Interviewer: The target is the ferrous iron transporter FeoA-like domain-containing protein from Thermotogota.

Target sequence: MSLSRLPVGFEGTIVEINAPHELRERLFGMGFIKGQRVKAIRRAPLRDPVVYSIKGSEISLREELSSRIVVESRFLSLDLAAPGEYIVVSLIGGRRFLEKMSFIGISKGNKISVTSSFSRGKYVKVNSTDVFIPFRQAMRIIVEEL

Starting minibinder sequence: HPGETEEERIRREAIEATEILIEQVMMILDARAERGEDEPEDPETIRLMAMLKTLQQIFHALLNA

Here is the predicted structure of the unmutated complex.
């Protein structure tokens, strides 16, 4: 997945850099190298750049650059989840978002089975209940691969 | 869709329409939350959440028909 899609507070490992030579050399100089661990630390107030931790340094990248870095992580948002078994580890939203998700069966710590992707969302099983989750909400549900 | 029967097409279109309706109800709930109008006890919130639950049941039934 793109580094720009690594959830804040989570870590991944760099597997590829899809950039022209000059840009790739700049990214290498900052520590973005295949096999290197990277953590998304925080989002700027306007959600434009994200601060990443890499090799003990904090580096701010805009989406234009972070989207060119491919990472592997067992943590991802539900909209990117392939069919398989997951656990809900975080929900990005206020109390009312958490309440709405809980009403349809999605809470932190719940086991979730991703069964199908549709044109507008994910179809999942949680506690014996099947539920369709539109991509807009699925983007705010962070899961861990089991 | 080549080779699709009329019954299969109607089912596929009904599934897609149900996806759109669930998405729209979720967007309405999000907009109401932004305006501070989504109190759990509010009759409109209760109606929208019940509608969401019914649409989820319809979606499930269409997939298992």
């Amino acid at each position: 997945m793109s580094l720009s899609r690594l959830p804040v507070g989570f870590e991944g490992t760099i597997v590829e850099i899809n950039a022209p030579h000059e840009l790739r050399e700049r990214l290498f100089g900052m520590g973005f190298i295949k096999g290197q661990r990277v953590k998304a630390i925080r989002r700027a107030p306007l959600r434009d750049p994200v601060v990443y931790s890499i090799k003990g340094s904090e580096i701010s990248l805009r989406e234009e650059l972070s989207s060119r870095i491919v990472v592997e992580s067992r943590f991802l948002s539900l909209d990117l989840a392939a069919p398989g078994e997951y656990i809900v580890v975080s929900l990005i939203g206020g109390r009312r978002f958490l309440e709405k998700m809980s009403f349809i069966g999605i809470s932190k710590g719940n086991k979730i089975s991703v069964t199908s992707s549709f044109s507008r969302g994910k179809y999942v099983k949680v506690n014996s209940t099947d539920v369709f989750i539109p991509f807009r909400q699925a983007m705010r549900i962070i899961v861990e691969e089991l | 869709h080549p080779g699709e029967t009329e019954e299969e097409r109607i089912r596929r279109e009904a599934i897609e329409a149900t996806e759109i309706l669930i998405e729209q109800v979720m967007m309405i709930l999000d907009a109401r939350a932004e305006r501070g109008e989504d109190e759990p006890e509010d009759p409109e919130t209760i109606r929208l959440m019940a509608m969401l639950k019914t649409l989820q049941q319809i979606f499930h039934a269409l997939l298992n028909a």

Designer: Every structure and outcome here is predicted, and none comes from measurement.

Interviewer: How does E39D in the binder change affinity for the target?

Designer: It is predicted to leave it about unchanged. E39, in a binder loop, forms a salt bridge with the target's R96, while the shorter aspartate makes no lasting contact. That bridge seems dispensable. The starting design remains the parent, the design on which the next variant is built.

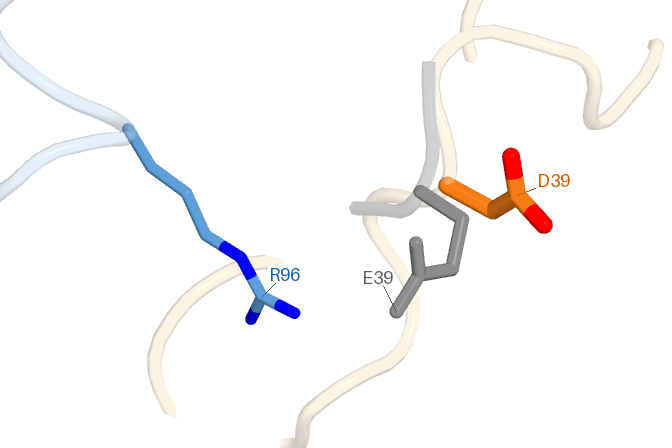
E39D, with the old side chain in gray, the new one in orange and the target's R96 in blue. Each close-up shows one of several predicted models, with close polar atoms joined by dashes; the text follows the consensus of the predictions, so the two can differ.

Interviewer: What verdict would you give K53M?

Designer: Unfavourable; predicted binding goes down. Lysine and methionine at this helix 2 position both rest against the target's F103, so the local contacts don't explain the drop. Elsewhere, the binder's H60 loses its hydrogen bond to the target's Y123. The parent keeps K53.

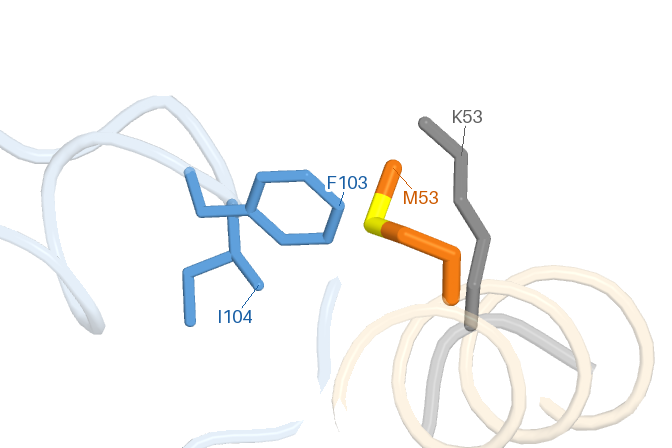
K53M beside the target's F103 and I104.

Interviewer: I need a binder at least as good as the parent. Does M26Y+L29Q+F59Y clear that bar?

Designer: No, it is predicted to fall short. On helix 1, Y26 keeps methionine's contacts with the target's P134 and Q137 and adds M101, but Q29 only grazes the target's K100, where leucine packs. On helix 2, Y59 meets the same aromatic residues as phenylalanine. The binder's I15 and E19 also lose the target's F118, and E19 its hydrogen bond to the target's S119 backbone. No single mutation can be blamed, and none is kept.

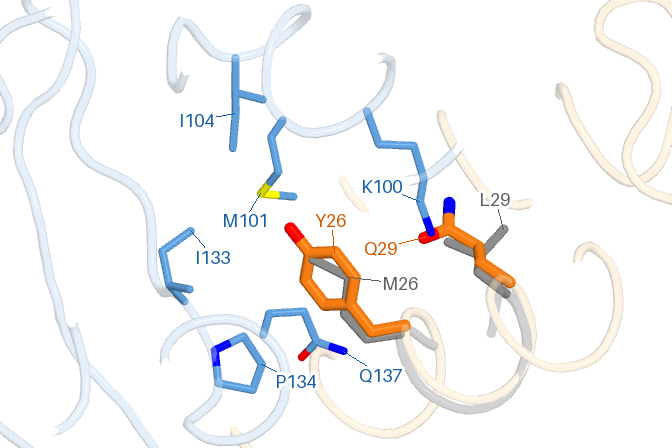
M26Y+L29Q near the target's K100, M101, P134 and Q137.

Interviewer: Predict the effect of E23D on complex formation.

Designer: It is predicted to be essentially unaffected. On helix 1, E23 pairs with the target's R120 and lies against P134. Aspartate keeps the proline contact and pairs with the target's R136 instead, so one salt bridge may stand in for the other. E23 stays.

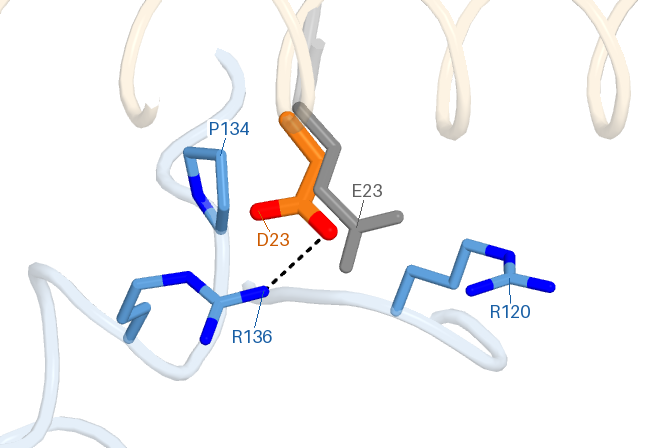
E23D with the target's R120, P134 and R136.

Interviewer: Could E19D cost the binder some of its grip?

Designer: Yes, the predicted grip loosens sharply. E19, on helix 1, fits against the target's F118, R120 and F132, and hydrogen-bonds to its S119 side chain and the backbone of S119 and R120. The variant has no reliable bound structure. Aspartate has the same charge but is one carbon shorter, which suggests that reach matters here. The parent keeps E19.

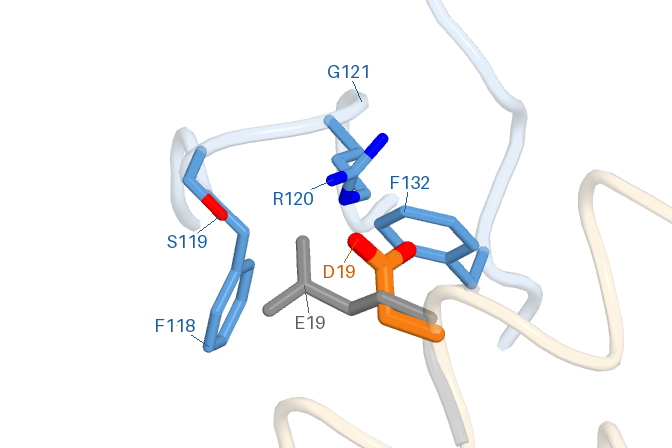
E19D overlaid on the parent's pose, near the target's F118, S119, R120 and F132.

Interviewer: How does E23F+Q56E+F59W change affinity?

Designer: It is expected to lower it greatly. In the parent, E23 pairs with the target's R120, Q56 on helix 2 hydrogen-bonds to the target's F132 backbone, and F59 sits among the target's F118, Y123 and F132. The mutations remove a charge, replace an amide with an acid and enlarge a ring. Any could hurt, but the variant's placement is too uncertain to say which. All are dropped.

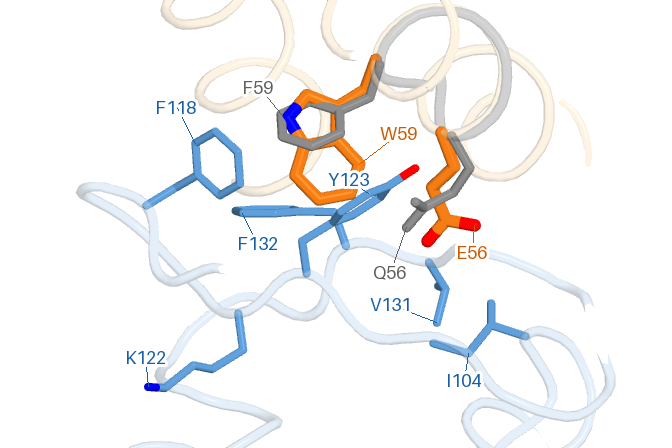
Q56E+F59W overlaid on the parent's pose, near the target's F118, Y123, V131 and F132.

Interviewer: What is your verdict on D38T?

Designer: Favourable; computed binding goes up. In the binder's loop, D38 leans on the target's R96 and forms a salt bridge with it, whereas threonine offers R96 a hydrogen bond. That exchange doesn't readily explain the gain. The D38T variant becomes the parent.

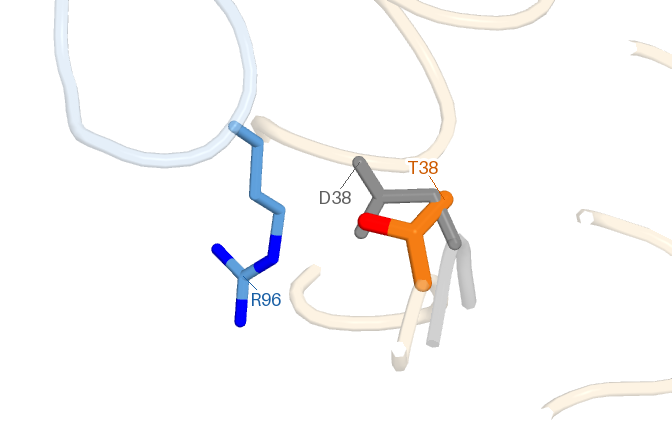
D38T next to the target's R96.

Interviewer: Does E19Q+M26T+F59E at least match that parent?

Designer: No, it is predicted to fall far short, with no dependable binding geometry. E19Q removes the charge beside the target's S119 and R120. M26T shortens a side chain that lies against the target's K100, M101, P134 and Q137. F59E puts an acid where a ring meets the target's aromatic patch. Each is a plausible cost, but their effects can't be separated. The parent stands.

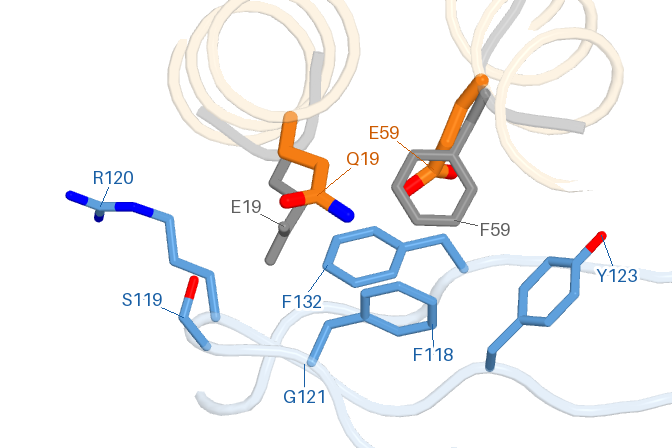
E19Q+F59E overlaid on the parent's pose, near the target's F118, S119, R120, Y123 and F132.

Interviewer: What do you predict for complex formation with E23I+D30S+G36I?

Designer: It is predicted to be strongly disfavoured. The parent's E23 pairs with the target's R120, while D30, also on helix 1, pairs with the target's K100 and R140 and hydrogen-bonds to Q137. The loop residue G36 just brushes the target's R96. Losing acids opposite a basic surface could matter, as could losing glycine's flexibility, but there is no trustworthy complex to inspect. None carries forward.

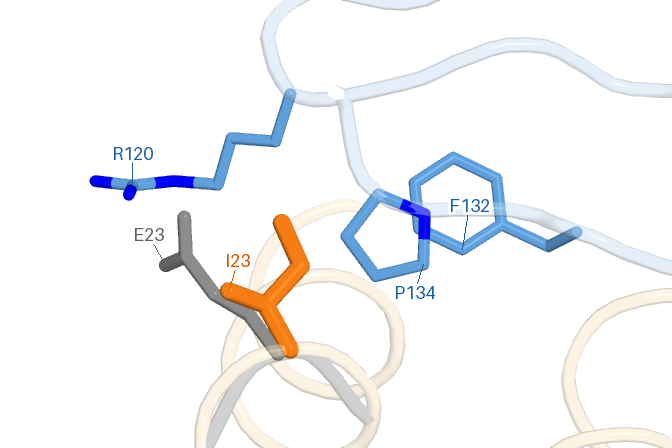
E23I overlaid on the parent's pose, with the target's R120, F132 and P134.

Interviewer: Could F59V cost the binder some grip?

Designer: No, the modelled grip tightens. Phenylalanine touches the target's F118, Y123 and F132, and valine only Y123. However, the binder's E19 now packs against and hydrogen-bonds to that tyrosine, giving up its bonds to the target's S119 and R120 backbone. The binder's M49 gains contact with the target's K100, while its Q56 stops packing against the target's F132. The smaller side chain may let the surfaces settle together differently. F59V joins D38T in the parent.

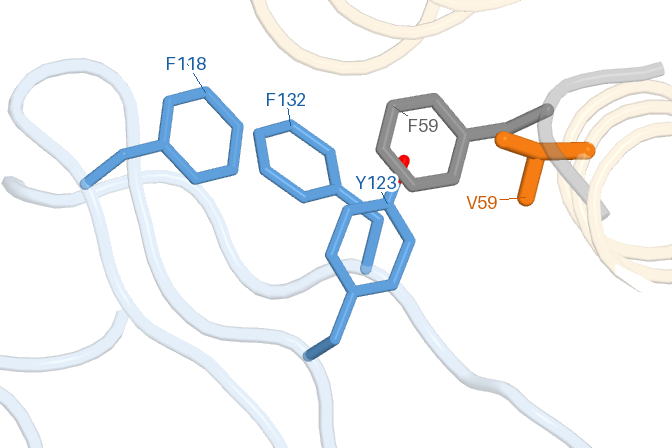
F59V facing the target's F118, Y123 and F132.

Interviewer: What does D30A+E41I+Q56Y do to affinity?

Designer: It lowers predicted affinity a great deal, and no convincing bound arrangement emerges. Alanine cannot make D30's bonds to the target's K100, R140 and Q137. Tyrosine may fit poorly where Q56 meets the target's V131 and the F132 backbone. E41, in the binder's loop, has no persistent contact to lose. The cause stays unresolved, and the parent is unchanged.

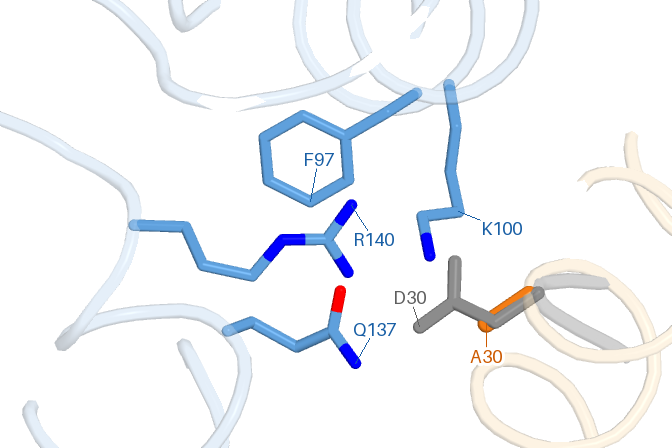
D30A overlaid on the parent's pose, near the target's F97, K100, Q137 and R140.

Interviewer: What verdict does E39D get on the current parent?

Designer: Neutral; predicted binding is flat. Here E39 has a backbone hydrogen bond with the target's R96, and aspartate again has no stable contact. This link also appears to contribute little. The parent retains E39.

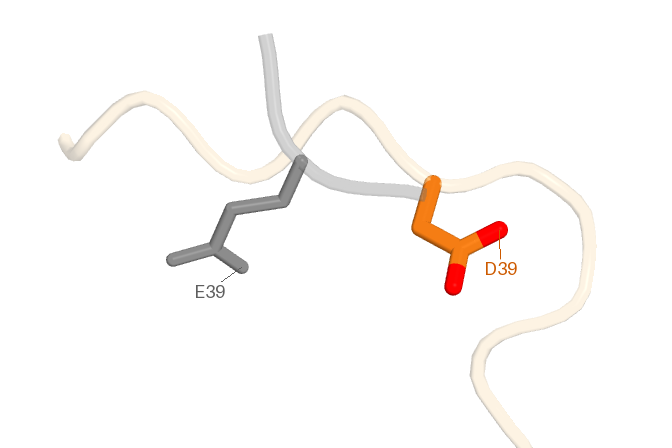
E39D, with the parent overlaid on the variant's pose and no target residue near enough to draw.

Interviewer: Is M26W+T38D+E39D at least as good as the parent?

Designer: Yes, and it is predicted to surpass it. W26 keeps methionine's packing against the target's K100, M101, P134 and Q137 and extends to F97, though a backbone hydrogen bond with K100 goes. T38 has no steady partner in this parent, whereas D38 forms salt bridges with the target's R96 and K100. D39 only skims R96.

Elsewhere, the binder's P40 gains packing with the target's R96 as its A33 loses it, its Q56 regains packing with the target's F132, and its D30 gives up the K100 bridge. The broad indole and the new charge pairs may both help, but neither is tested alone on this parent. All three mutations carry forward, returning position 38 to aspartate.

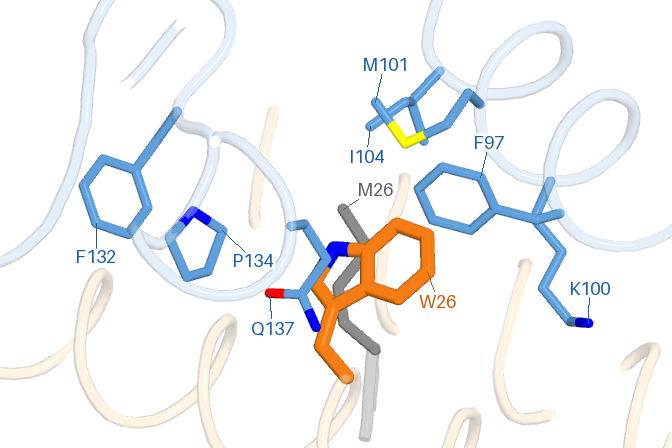
M26W among the target's F97, K100, M101, P134 and Q137.

Interviewer: Predict how H60S affects complex formation.

Designer: It is predicted to make little difference. H60, on helix 2, lies against the target's T129 and D130, hydrogen-bonding to both the side chain and backbone of D130. Serine keeps only the side-chain bond, while the binder's E19 gains contacts with the target's S119 and R120. A small hydrogen-bond donor may be enough here. H60 stays.

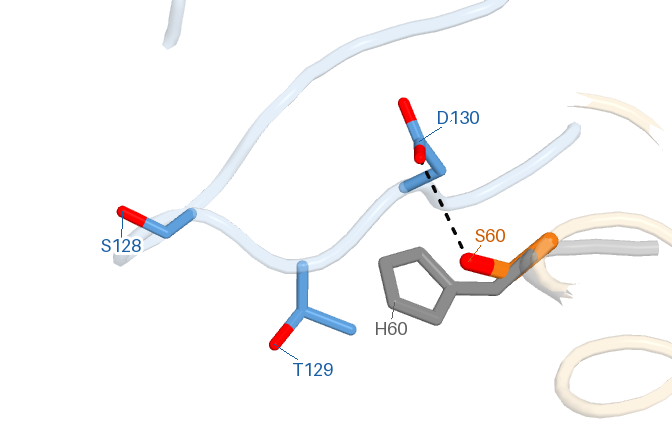
H60S beside the target's S128, T129 and D130.

Interviewer: Could W26Q weaken the binder's hold?

Designer: Yes, the predicted hold loosens greatly. Glutamine hydrogen-bonds to the target's K100 and touches Q137, but gives up tryptophan's packing with F97, K100, M101 and P134. Salt bridges shift too: the binder's D30 trades the target's R140 for K100, which the binder's D38 releases. A polar bond apparently cannot replace that broad nonpolar contact. The parent keeps W26.

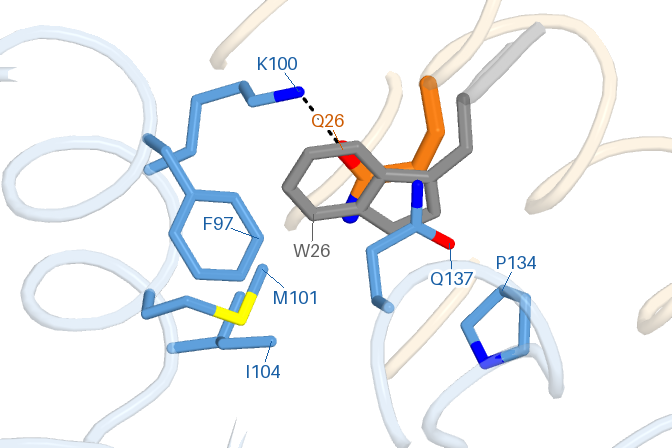
W26Q among the target's F97, K100, M101, P134 and Q137.

Interviewer: How does K53Y change affinity?

Designer: Computed affinity stays about the same. Tyrosine rests on the target's F103 just as lysine does, so a positive charge seems unnecessary. Since methionine fares worse in the starting design, a nonpolar body with a polar tip may suit this spot, though that is tentative. K53 remains.

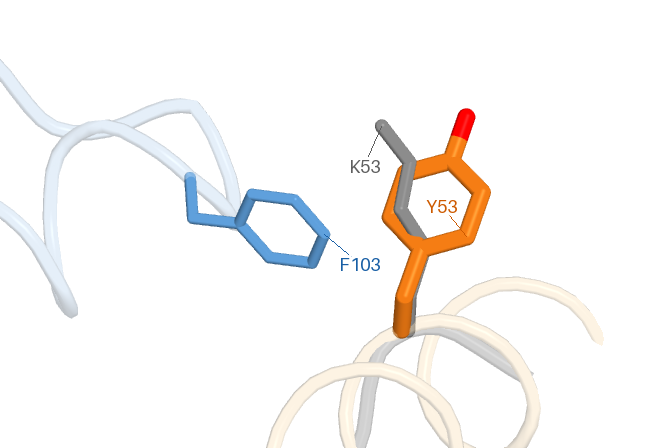
K53Y against the target's F103.

Interviewer: What verdict would you give E16K?

Designer: Neutral; expected binding is level. Neither side chain at this helix 1 position holds a contact with the target, which probably explains why reversing the charge is tolerated. The mutation is not kept.

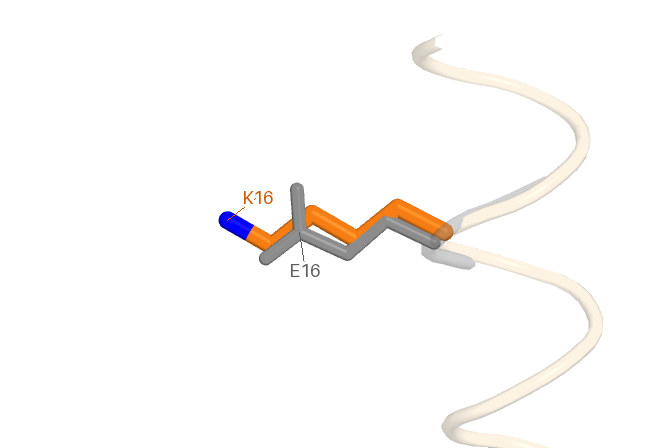
E16K, with no target residue close enough to draw.

Interviewer: Does E19H clear the bar set by the parent?

Designer: No, it is predicted to fall short. Histidine keeps glutamate's hydrogen bond to the target's Y123 and its packing with Y123 and F132, and even adds F118. The contacts alone don't account for the loss, though glutamate's negative charge may suit a site near the target's R120. E19 stays.

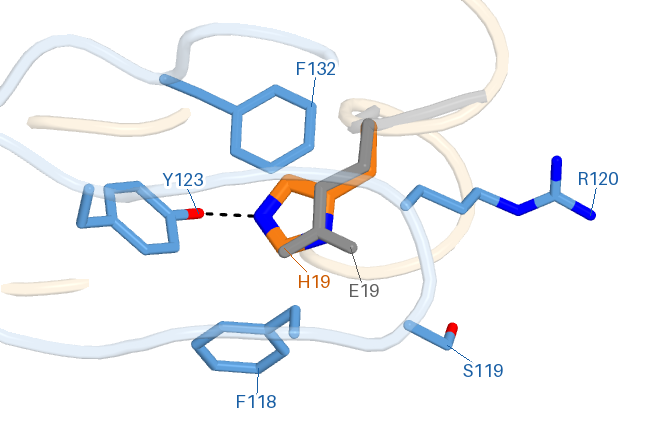
E19H with the target's F118, S119, R120, Y123 and F132.

Interviewer: Which design comes out best overall?

Designer: The one carrying M26W+E39D+F59V relative to the start. It is predicted to bind far better than the starting design, and its interface is modelled with confidence.

Final sequence: HPGETEEERIRREAIEATEILIEQVWMILDARAERGEDDPEDPETIRLMAMLKTLQQIVHALLNA

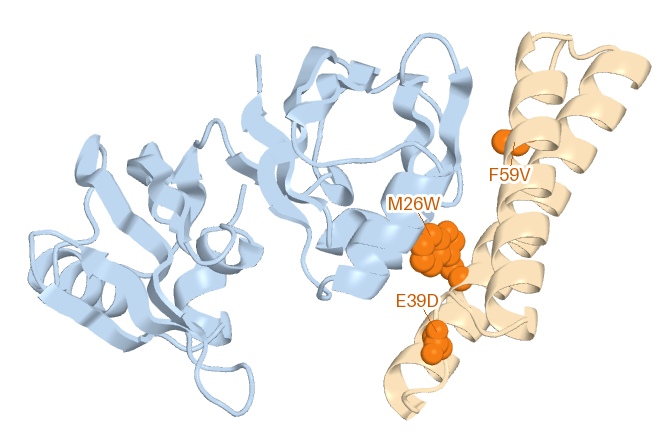
The whole final complex, with the target in pale blue, the binder in pale orange and the side chains of M26W+E39D+F59V as orange spheres.

Interviewer: What does this target want from a binder?

Designer: The predictions favour nonpolar packing bordered by acids. On helix 1, they favour tryptophan at 26, spanning the target's F97, K100, M101, P134 and Q137, and glutamate at 19, reaching the target's Y123 and F132. The binder's E23, D30 and D38 pair with the target's R120, R140, and R96 and K100, respectively. Either acid serves at 23, and the preference at 38 may depend on its neighbours.

On helix 2, they favour compact valine over phenylalanine at 59, against the target's Y123. The best design also keeps M49, L52 and K53 over the target's F103 and I104, Q56 bonded to the target's F132 backbone, and a hydrogen-bond donor at 60 for the target's D130. Binder positions 16 and 39 tolerate the substitutions tried.

The predictions argue against aspartate or histidine at 19, glutamine at 26 and methionine at 53. Removing the acids at 23 and 30 or replacing Q56 also looks risky, though that evidence comes only from combined mutations.